# Mutating a nanobody against a Paenibacillus ORF6C domain-containing protein

The target was an ORF6C domain-containing protein from *Paenibacillus algorifonticola*.

Target sequence: MIAERDKLIAELRARVIIRSPEQKLIQRAGRERVKLLLGGRDSAIYRRFSRKYFSSMWNGYRDKFNVRSFRDTRESDFDNAVLWIGTWQARGPLRISAEQIELELKEHEE

Starting nanobody, numbered sequentially like the target: DVQLVESGGGLVQPGGSLRLSCAASESISSWLLAAWYRQGPGEQRELVAVITRSGSSNYADSVKGRFTISRDNAKNMVYLLMSNLRPEDTAVYYCNRVFYGPWGQGTQVTVSS

Folding the sequences together gives this model.
């Protein structure tokens, strides 16, 4: 009786999706992660690569958490989602391209 | 605005240990993520360790098994215990509330024989 009730409560809680404040936090987390990786919103690298970075990150997010939108993230996944975004890095070819252009821009500052 | 003060850095021999501390000017109990980053000369700032408000943590592969992040919400402190230090760990170390500004001045760690 008690064990079955606890299992049912856990199953119902597993279905609850995050509310608007958590959705906004995840959206902010994504923006800030890409901004950090690309050197800030005013950088030439950000202007050139931000769209591709966002697309890659949110595609990975949706696959990782099996959702069609970050807004549908389950409450039980929220801390893991925030952690995943905070540690996310672009895949090799995209990252290499952005880093190479950044190096070229720095060399022209001489 | 939040002010962050990192401390505990210094010169240490390879294989040695250090404990870094981060004092925040605000309560950290609401921080979703606290993290340590590091930056060597001419390098980009890289994530070293991150801890959630529930205590789950993750580490860069290069430090996994050697570094431990922790947080003490009662003291508004974030810590990084570093053991088995290597020359490549030499950097300025920064704590940060991930997804929010600002950065502190950092604390220098130098690992040299």

Every structure and outcome here came from computer prediction, and none was measured in an experiment.

## T52S

The first mutant removed a methyl group from the binder's T52, a CDR2 residue that rested against target L83. The change was predicted to be advantageous, and the mutant became the incumbent.

S52 had no consistent partner, and binder N58 also left L83, while framework Y37 gained target L36. The smaller side chain may have let the nanobody settle differently, making the benefit indirect.

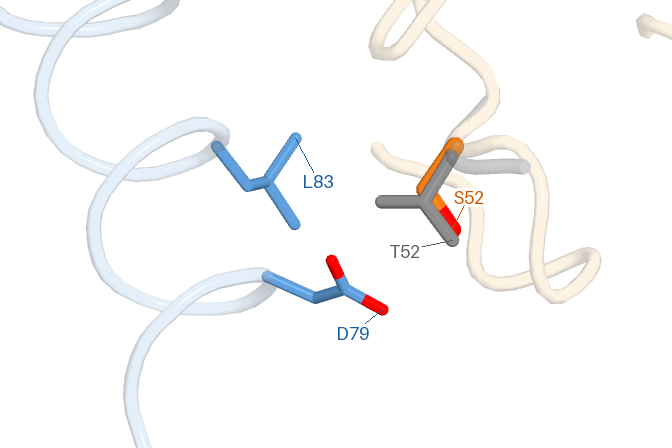
T52S beside target D79 and L83, with the old side chain gray, the new one orange and target residues blue. Each close-up shows one of several predicted models, with close polar atoms joined by dashes; the text counts only contacts that most of the models share.

## L33F/N58T/F99V

In the incumbent, CDR1's L33 touched target V82 and L83, CDR2's N58 grazed T87, and CDR3's F99 lay across A29, E32, V82, I85 and G86. The triple mutant was predicted to bind more weakly and was dropped.

The nanobody docked differently, with F33 on target L25, F78, D79 and V82, T58 on L83, and V99 on L25 and R28. Enlarging one hydrophobic residue while shrinking another probably upset the fit, though no single mutation could be blamed.

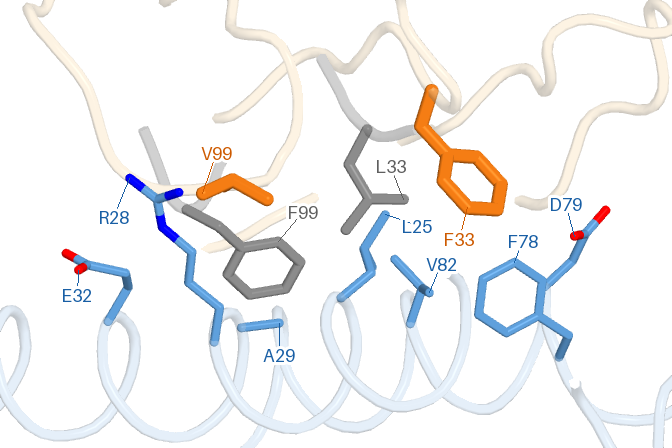
F99V and L33F with target L25, R28, A29, E32, F78, D79 and V82.

## V98G

CDR3's V98 only brushed target G86. Removing its side chain was predicted to be damaging, so the incumbent stayed.

G98 made no lasting contact and the nanobody shifted. Binder L32 lost target V82, F99 lost target I85, and R53 lost its salt bridge to target D79. Glycine's flexibility may have unsettled a loop that had to hold F99 in place.

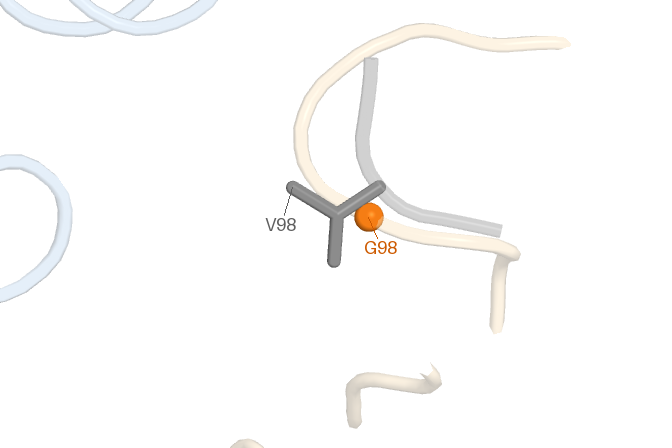
V98G, with the old binder laid onto the new pose and no target residue near enough to draw.

## L33F

This time the binder's L33, which sat on target V82 and L83, was changed alone. Predicted binding was weaker, and leucine remained.

The ring reached target L25, F78, D79 and V82 in a shifted pose. Binder L47 gained target L83 and G86, but L32 lost target F78 and V82, and Y37 lost target L36. Phenylalanine seemingly took over its neighbor's hydrophobic patch.

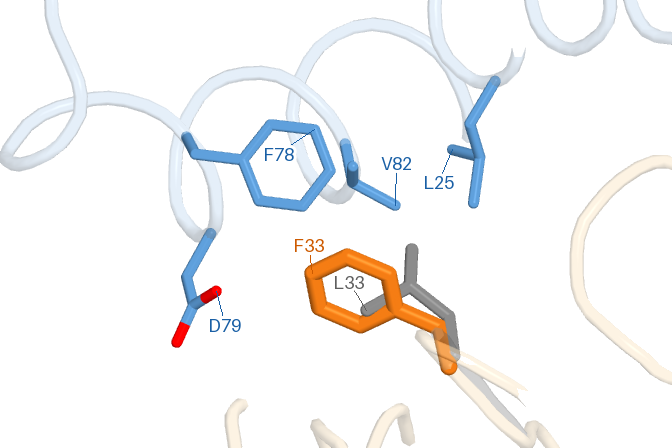
L33F with target L25, F78, D79 and V82, the old binder laid onto the new pose.

## F99L

The binder's F99 bridged two helical stretches of the target, A29/E32 and V82/I85/G86. Leucine was predicted to be tolerated, performing about the same without displacing the incumbent.

L99 touched only the first stretch, at L25, R28, A29 and E32. As the nanobody moved, CDR1 picked up target P21 and E22 while giving up some packing on V82 and L83. The gains and losses may have roughly cancelled.

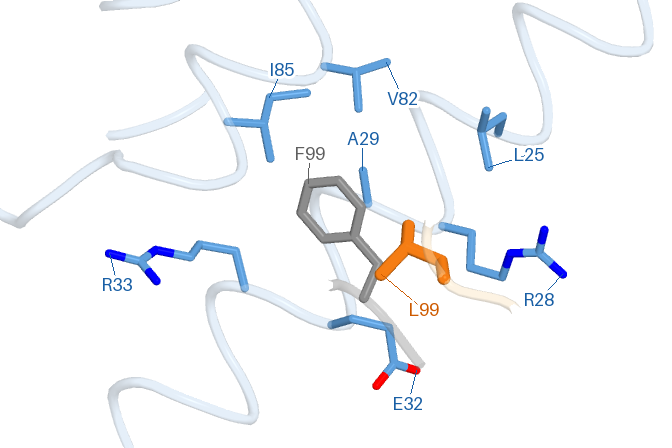
F99L among target L25, R28, A29, E32, R33, V82 and I85.

## L32Y/S54T/Y100F

Binder L32 lay against target F78 and V82, S54 skimmed target D79, and Y100 leaned on target R28. Together, the mutations were predicted to be damaging and were discarded.

Y32 met target P21 and L25 instead, T54 had no stable partner, and F100 kept R28. Leaving the F78/V82 patch was a plausible cost, but the three effects could not be separated.

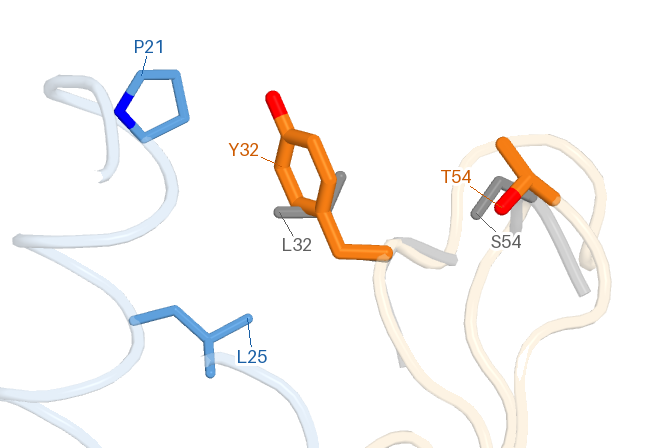
L32Y and S54T with target P21 and L25, the old binder superposed on the new pose.

## Y100L

Leucine replaced the CDR3 tyrosine that rested on target R28. The mutant was predicted to bind more weakly and was not kept.

L100 found no steady contact, and in the shifted complex binder L32 lost target F78 and V82. A flat aromatic ring probably suited the arginine better than a branched aliphatic chain did.

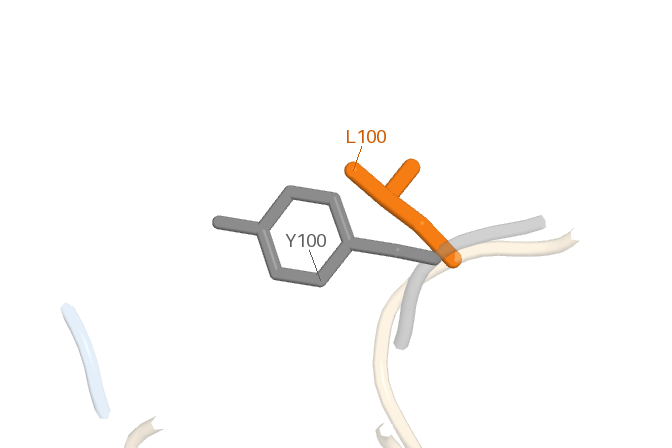
Y100L, with the old binder superposed on the new pose and no target residue within drawing range.

## F99W

A larger ring replaced binder F99, whose target partners were A29, E32, V82, I85 and G86. The prediction was for weaker binding, leaving the incumbent in place.

W99 retained only E32, and the pose moved, pulling binder L32 off target F78 and V82. The indole was probably too bulky for the space phenylalanine had filled.

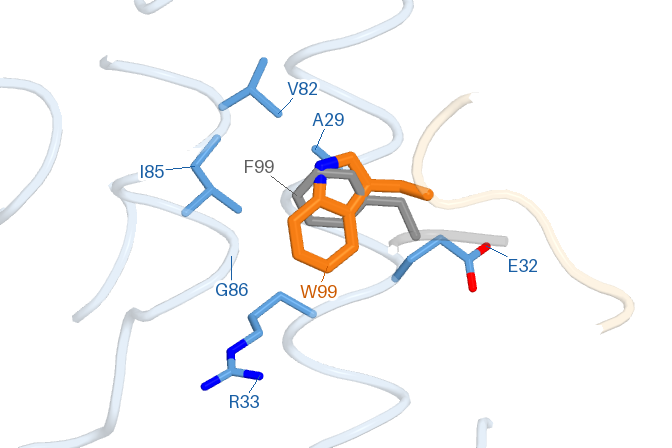
F99W near target A29, E32, R33, V82, I85 and G86.

## V50Y

CDR2's V50 sat against target L83. Tyrosine there was predicted to be damaging, and valine stayed.

Y50 hydrogen-bonded to target D79 and touched V82 and L83, but the nanobody shifted, and both L32 and L33 in CDR1 lost target V82. The richer local contacts apparently did not repay the disturbance nearby.

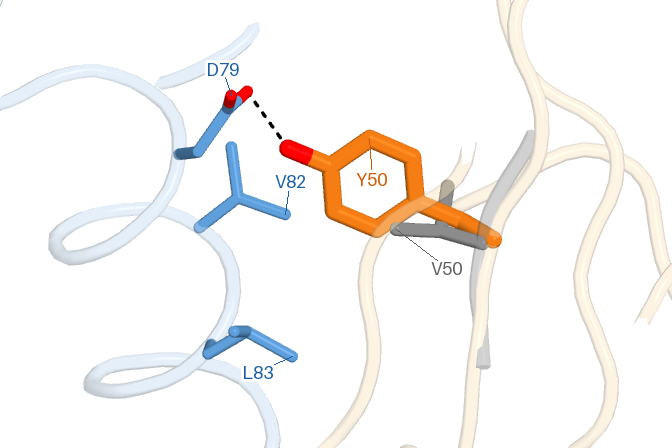
V50Y with target D79, V82 and L83, the old binder overlaid on the new pose.

## L32V/L33I/V50W

These three binder residues together covered target F78, V82 and L83. Replacing them was predicted to be severely damaging, and the mutant was rejected.

The nanobody could not be placed reliably, so there were no new contacts to interpret. Two β-branched residues and a bulky tryptophan may simply have been a poor match for the patch.

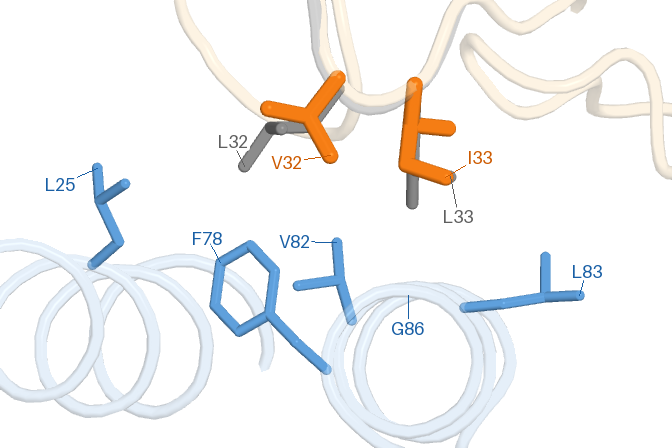
L32V and L33I with target L25, F78, V82, L83 and G86, the mutant laid onto the incumbent's pose.

## S54L

CDR2's S54 made only glancing contact with target D79. The leucine mutant was predicted to bind more tightly and became the incumbent.

L54 packed against D79, and binder S52 gained a hydrogen bond to the same aspartate, although the salt bridge from binder R53 disappeared. Leucine is an unexpected partner for an acid, but it may have covered the aspartate's nonpolar portion while leaving its oxygens available for hydrogen bonding.

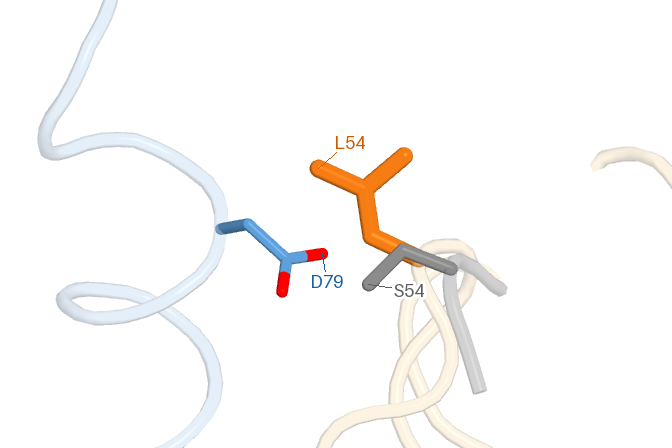
S54L next to target D79.

## V98G/F99N/G101D

In CDR3, V98 grazed target G86 and G101 had no regular partner. F99 still spanned target A29, E32, V82, I85 and G86, with a backbone hydrogen bond to R28. The combination was predicted to be advantageous and was carried forward with T52S/S54L.

G98 lightly touched target E32 and L36, N99 kept only E32, and D101 made no steady contact. Binder Y100 left target R28 for K35, L36, G39 and G40, with backbone-mediated hydrogen bonds to E32 and G39. Binder Y37 gained a hydrogen bond to target R33, and V50 reached target T87.

The loop appeared to trade an anchor at 99 for one at 100. V98G alone had hurt an earlier incumbent, so its effect probably depended on context, and no single mutation could take the credit.

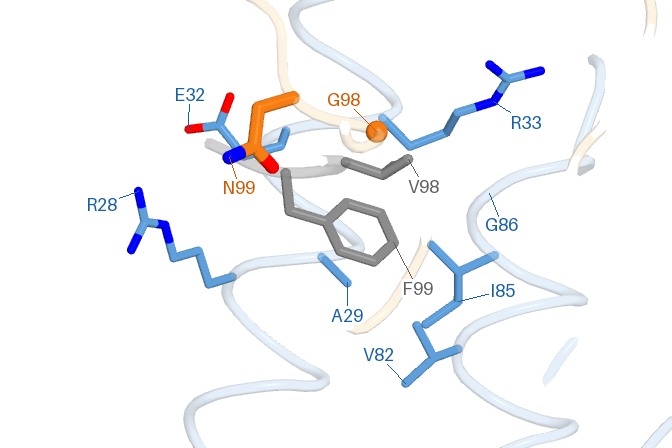
F99N and V98G among target R28, A29, E32, R33, V82, I85 and G86.

## S56I

CDR2's S56 was in marginal contact with target D79, N80 and L83. With isoleucine, the nanobody was predicted to bind far more weakly, so serine was retained.

I56 lay against D79 in a different binding orientation. A lightly touching residue need not have room to grow, and this branched side chain may have forced the rearrangement.

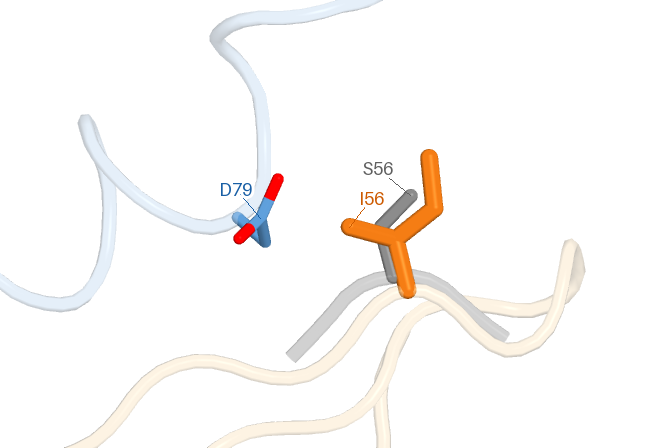
S56I beside target D79, the old binder laid onto the new pose.

## V50M/G98H/Y100W

Binder V50 touched target L83 and T87, G98 brushed target E32 and L36, and Y100 engaged target E32, K35, L36, G39 and G40. This set was predicted to be highly damaging and was dropped.

No trustworthy pose emerged to explain it. All three residues grew, so crowding was one possible cause.

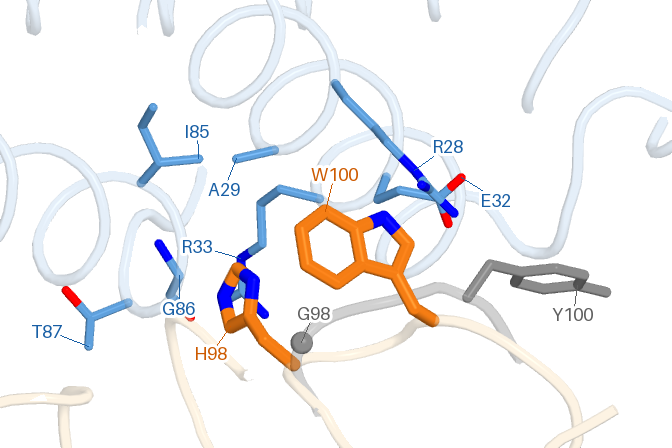
Y100W and G98H with target R28, A29, E32, R33, I85, G86 and T87, the mutant laid onto the incumbent's pose.

## S52T

This mutation restored the original threonine where binder S52 now hydrogen-bonded to target D79. The reversion was predicted to be tolerated, with essentially no change, and the incumbent kept serine.

T52 preserved the bond and packed against target D79 and L83. Binder S56 gained a hydrogen bond to D79 while L54 lost its backbone bond there. Either small hydroxyl residue seemed adequate in this background, suggesting that serine's earlier advantage depended on its surroundings.

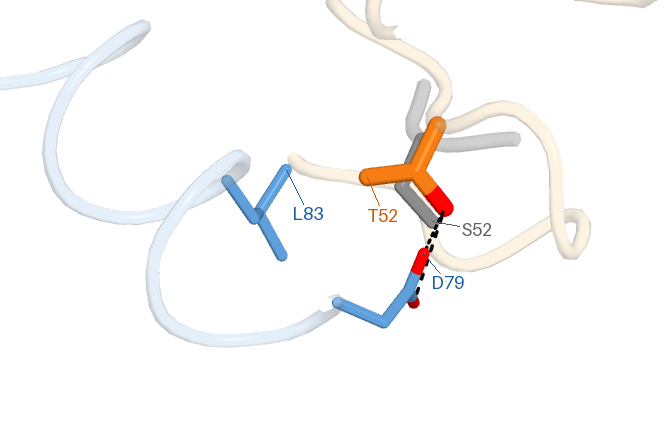
S52T beside target D79 and L83.

## N99A

CDR3's N99 rested on target E32. Trimming it to alanine was predicted to be damaging, and asparagine stayed.

A99 still touched E32, yet the nanobody adopted another pose. The local contact did not explain the loss, though asparagine may have helped shape the loop.

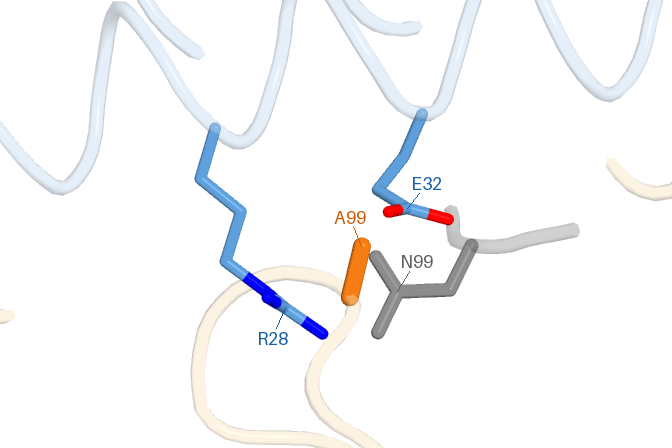
N99A with target R28 and E32.

## L33F, revisited

Binder L33 still lay on target V82 and L83 when phenylalanine was tried in the newer background. The mutant was predicted to bind much more weakly and was discarded.

F33 touched target V82 and G86, while binder Y37 lost its hydrogen bond to target R33 and N58 lost target T87. In both backgrounds, the larger ring seemed to fit only at the expense of other contacts.

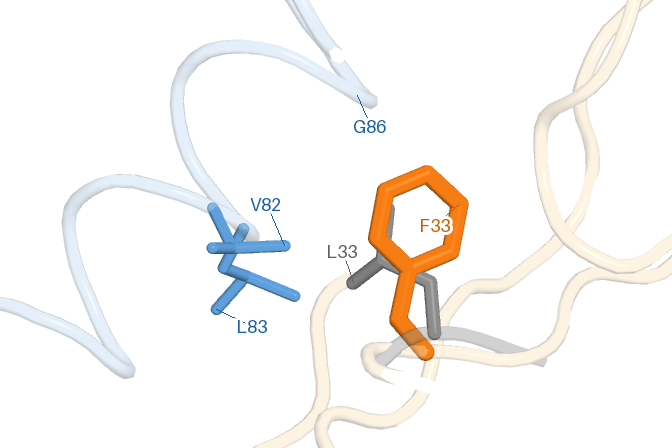
L33F against target V82, L83 and G86.

## V50L/S52K/Y100D

Binder V50 covered target L83 and T87, S52 bonded to target D79, and Y100 held target E32, K35, L36, G39 and G40. The mutations were predicted to be strongly damaging, and the incumbent stood.

In a different pose, L50 met target D79, V82 and L83, K52 touched D79 without the hydrogen bond, and D100 formed a salt bridge with target R28. That charge pair probably could not replace the tyrosine's broad contacts, although the other mutations may have contributed.

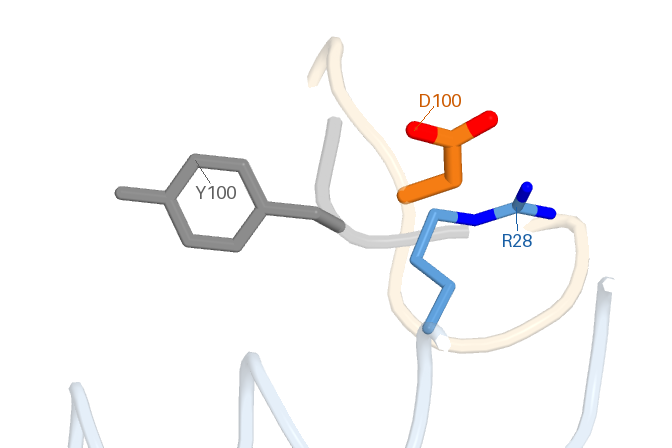
Y100D with target R28, the old binder overlaid on the new pose.

## What the predictions favored

The best design carried T52S/S54L/V98G/F99N/G101D. It had a confidently modelled interface and was predicted to bind far more tightly than the starting nanobody.

Final sequence: DVQLVESGGGLVQPGGSLRLSCAASESISSWLLAAWYRQGPGEQRELVAVISRLGSSNYADSVKGRFTISRDNAKNMVYLLMSNLRPEDTAVYYCNRGNYDPWGQGTQVTVSS

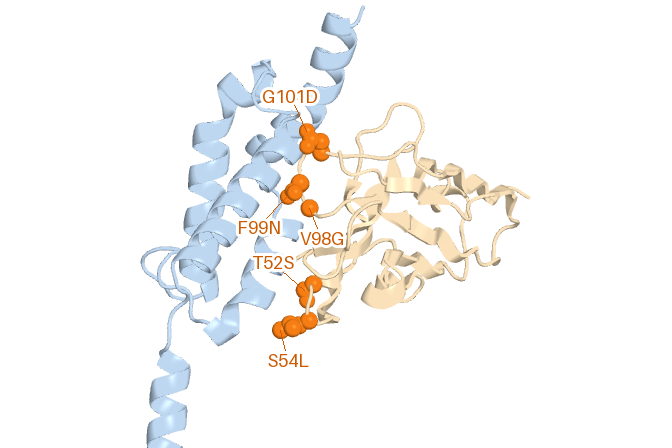
The final complex, with the target pale blue, the binder pale orange and side chains that differ from the start as orange spheres.

The predictions favored moderately sized aliphatic residues on the target's L25/F78/V82/L83 surface, supplied by binder L32, L33 and V50. Binder L47, V50 and N58 extended that coverage to target T87. Target D79 was best served by a small hydroxyl residue at binder position 52 and leucine at 54, with serine retained at 56.

In CDR3, the preferred arrangement was G98, N99 and D101 together, with Y100 lying along target K35, L36, G39 and G40. The framework also took part, as Y37 and W103 packed against target L36 and Y37 hydrogen-bonded to target R33.

The predictions disfavored aromatic residues at binder positions 33 and 50, isoleucine at 56, tryptophan or alanine at 99, and every mutant that replaced Y100. Added bulk often brought new local contacts, but it seldom paid when the rest of the interface had to move.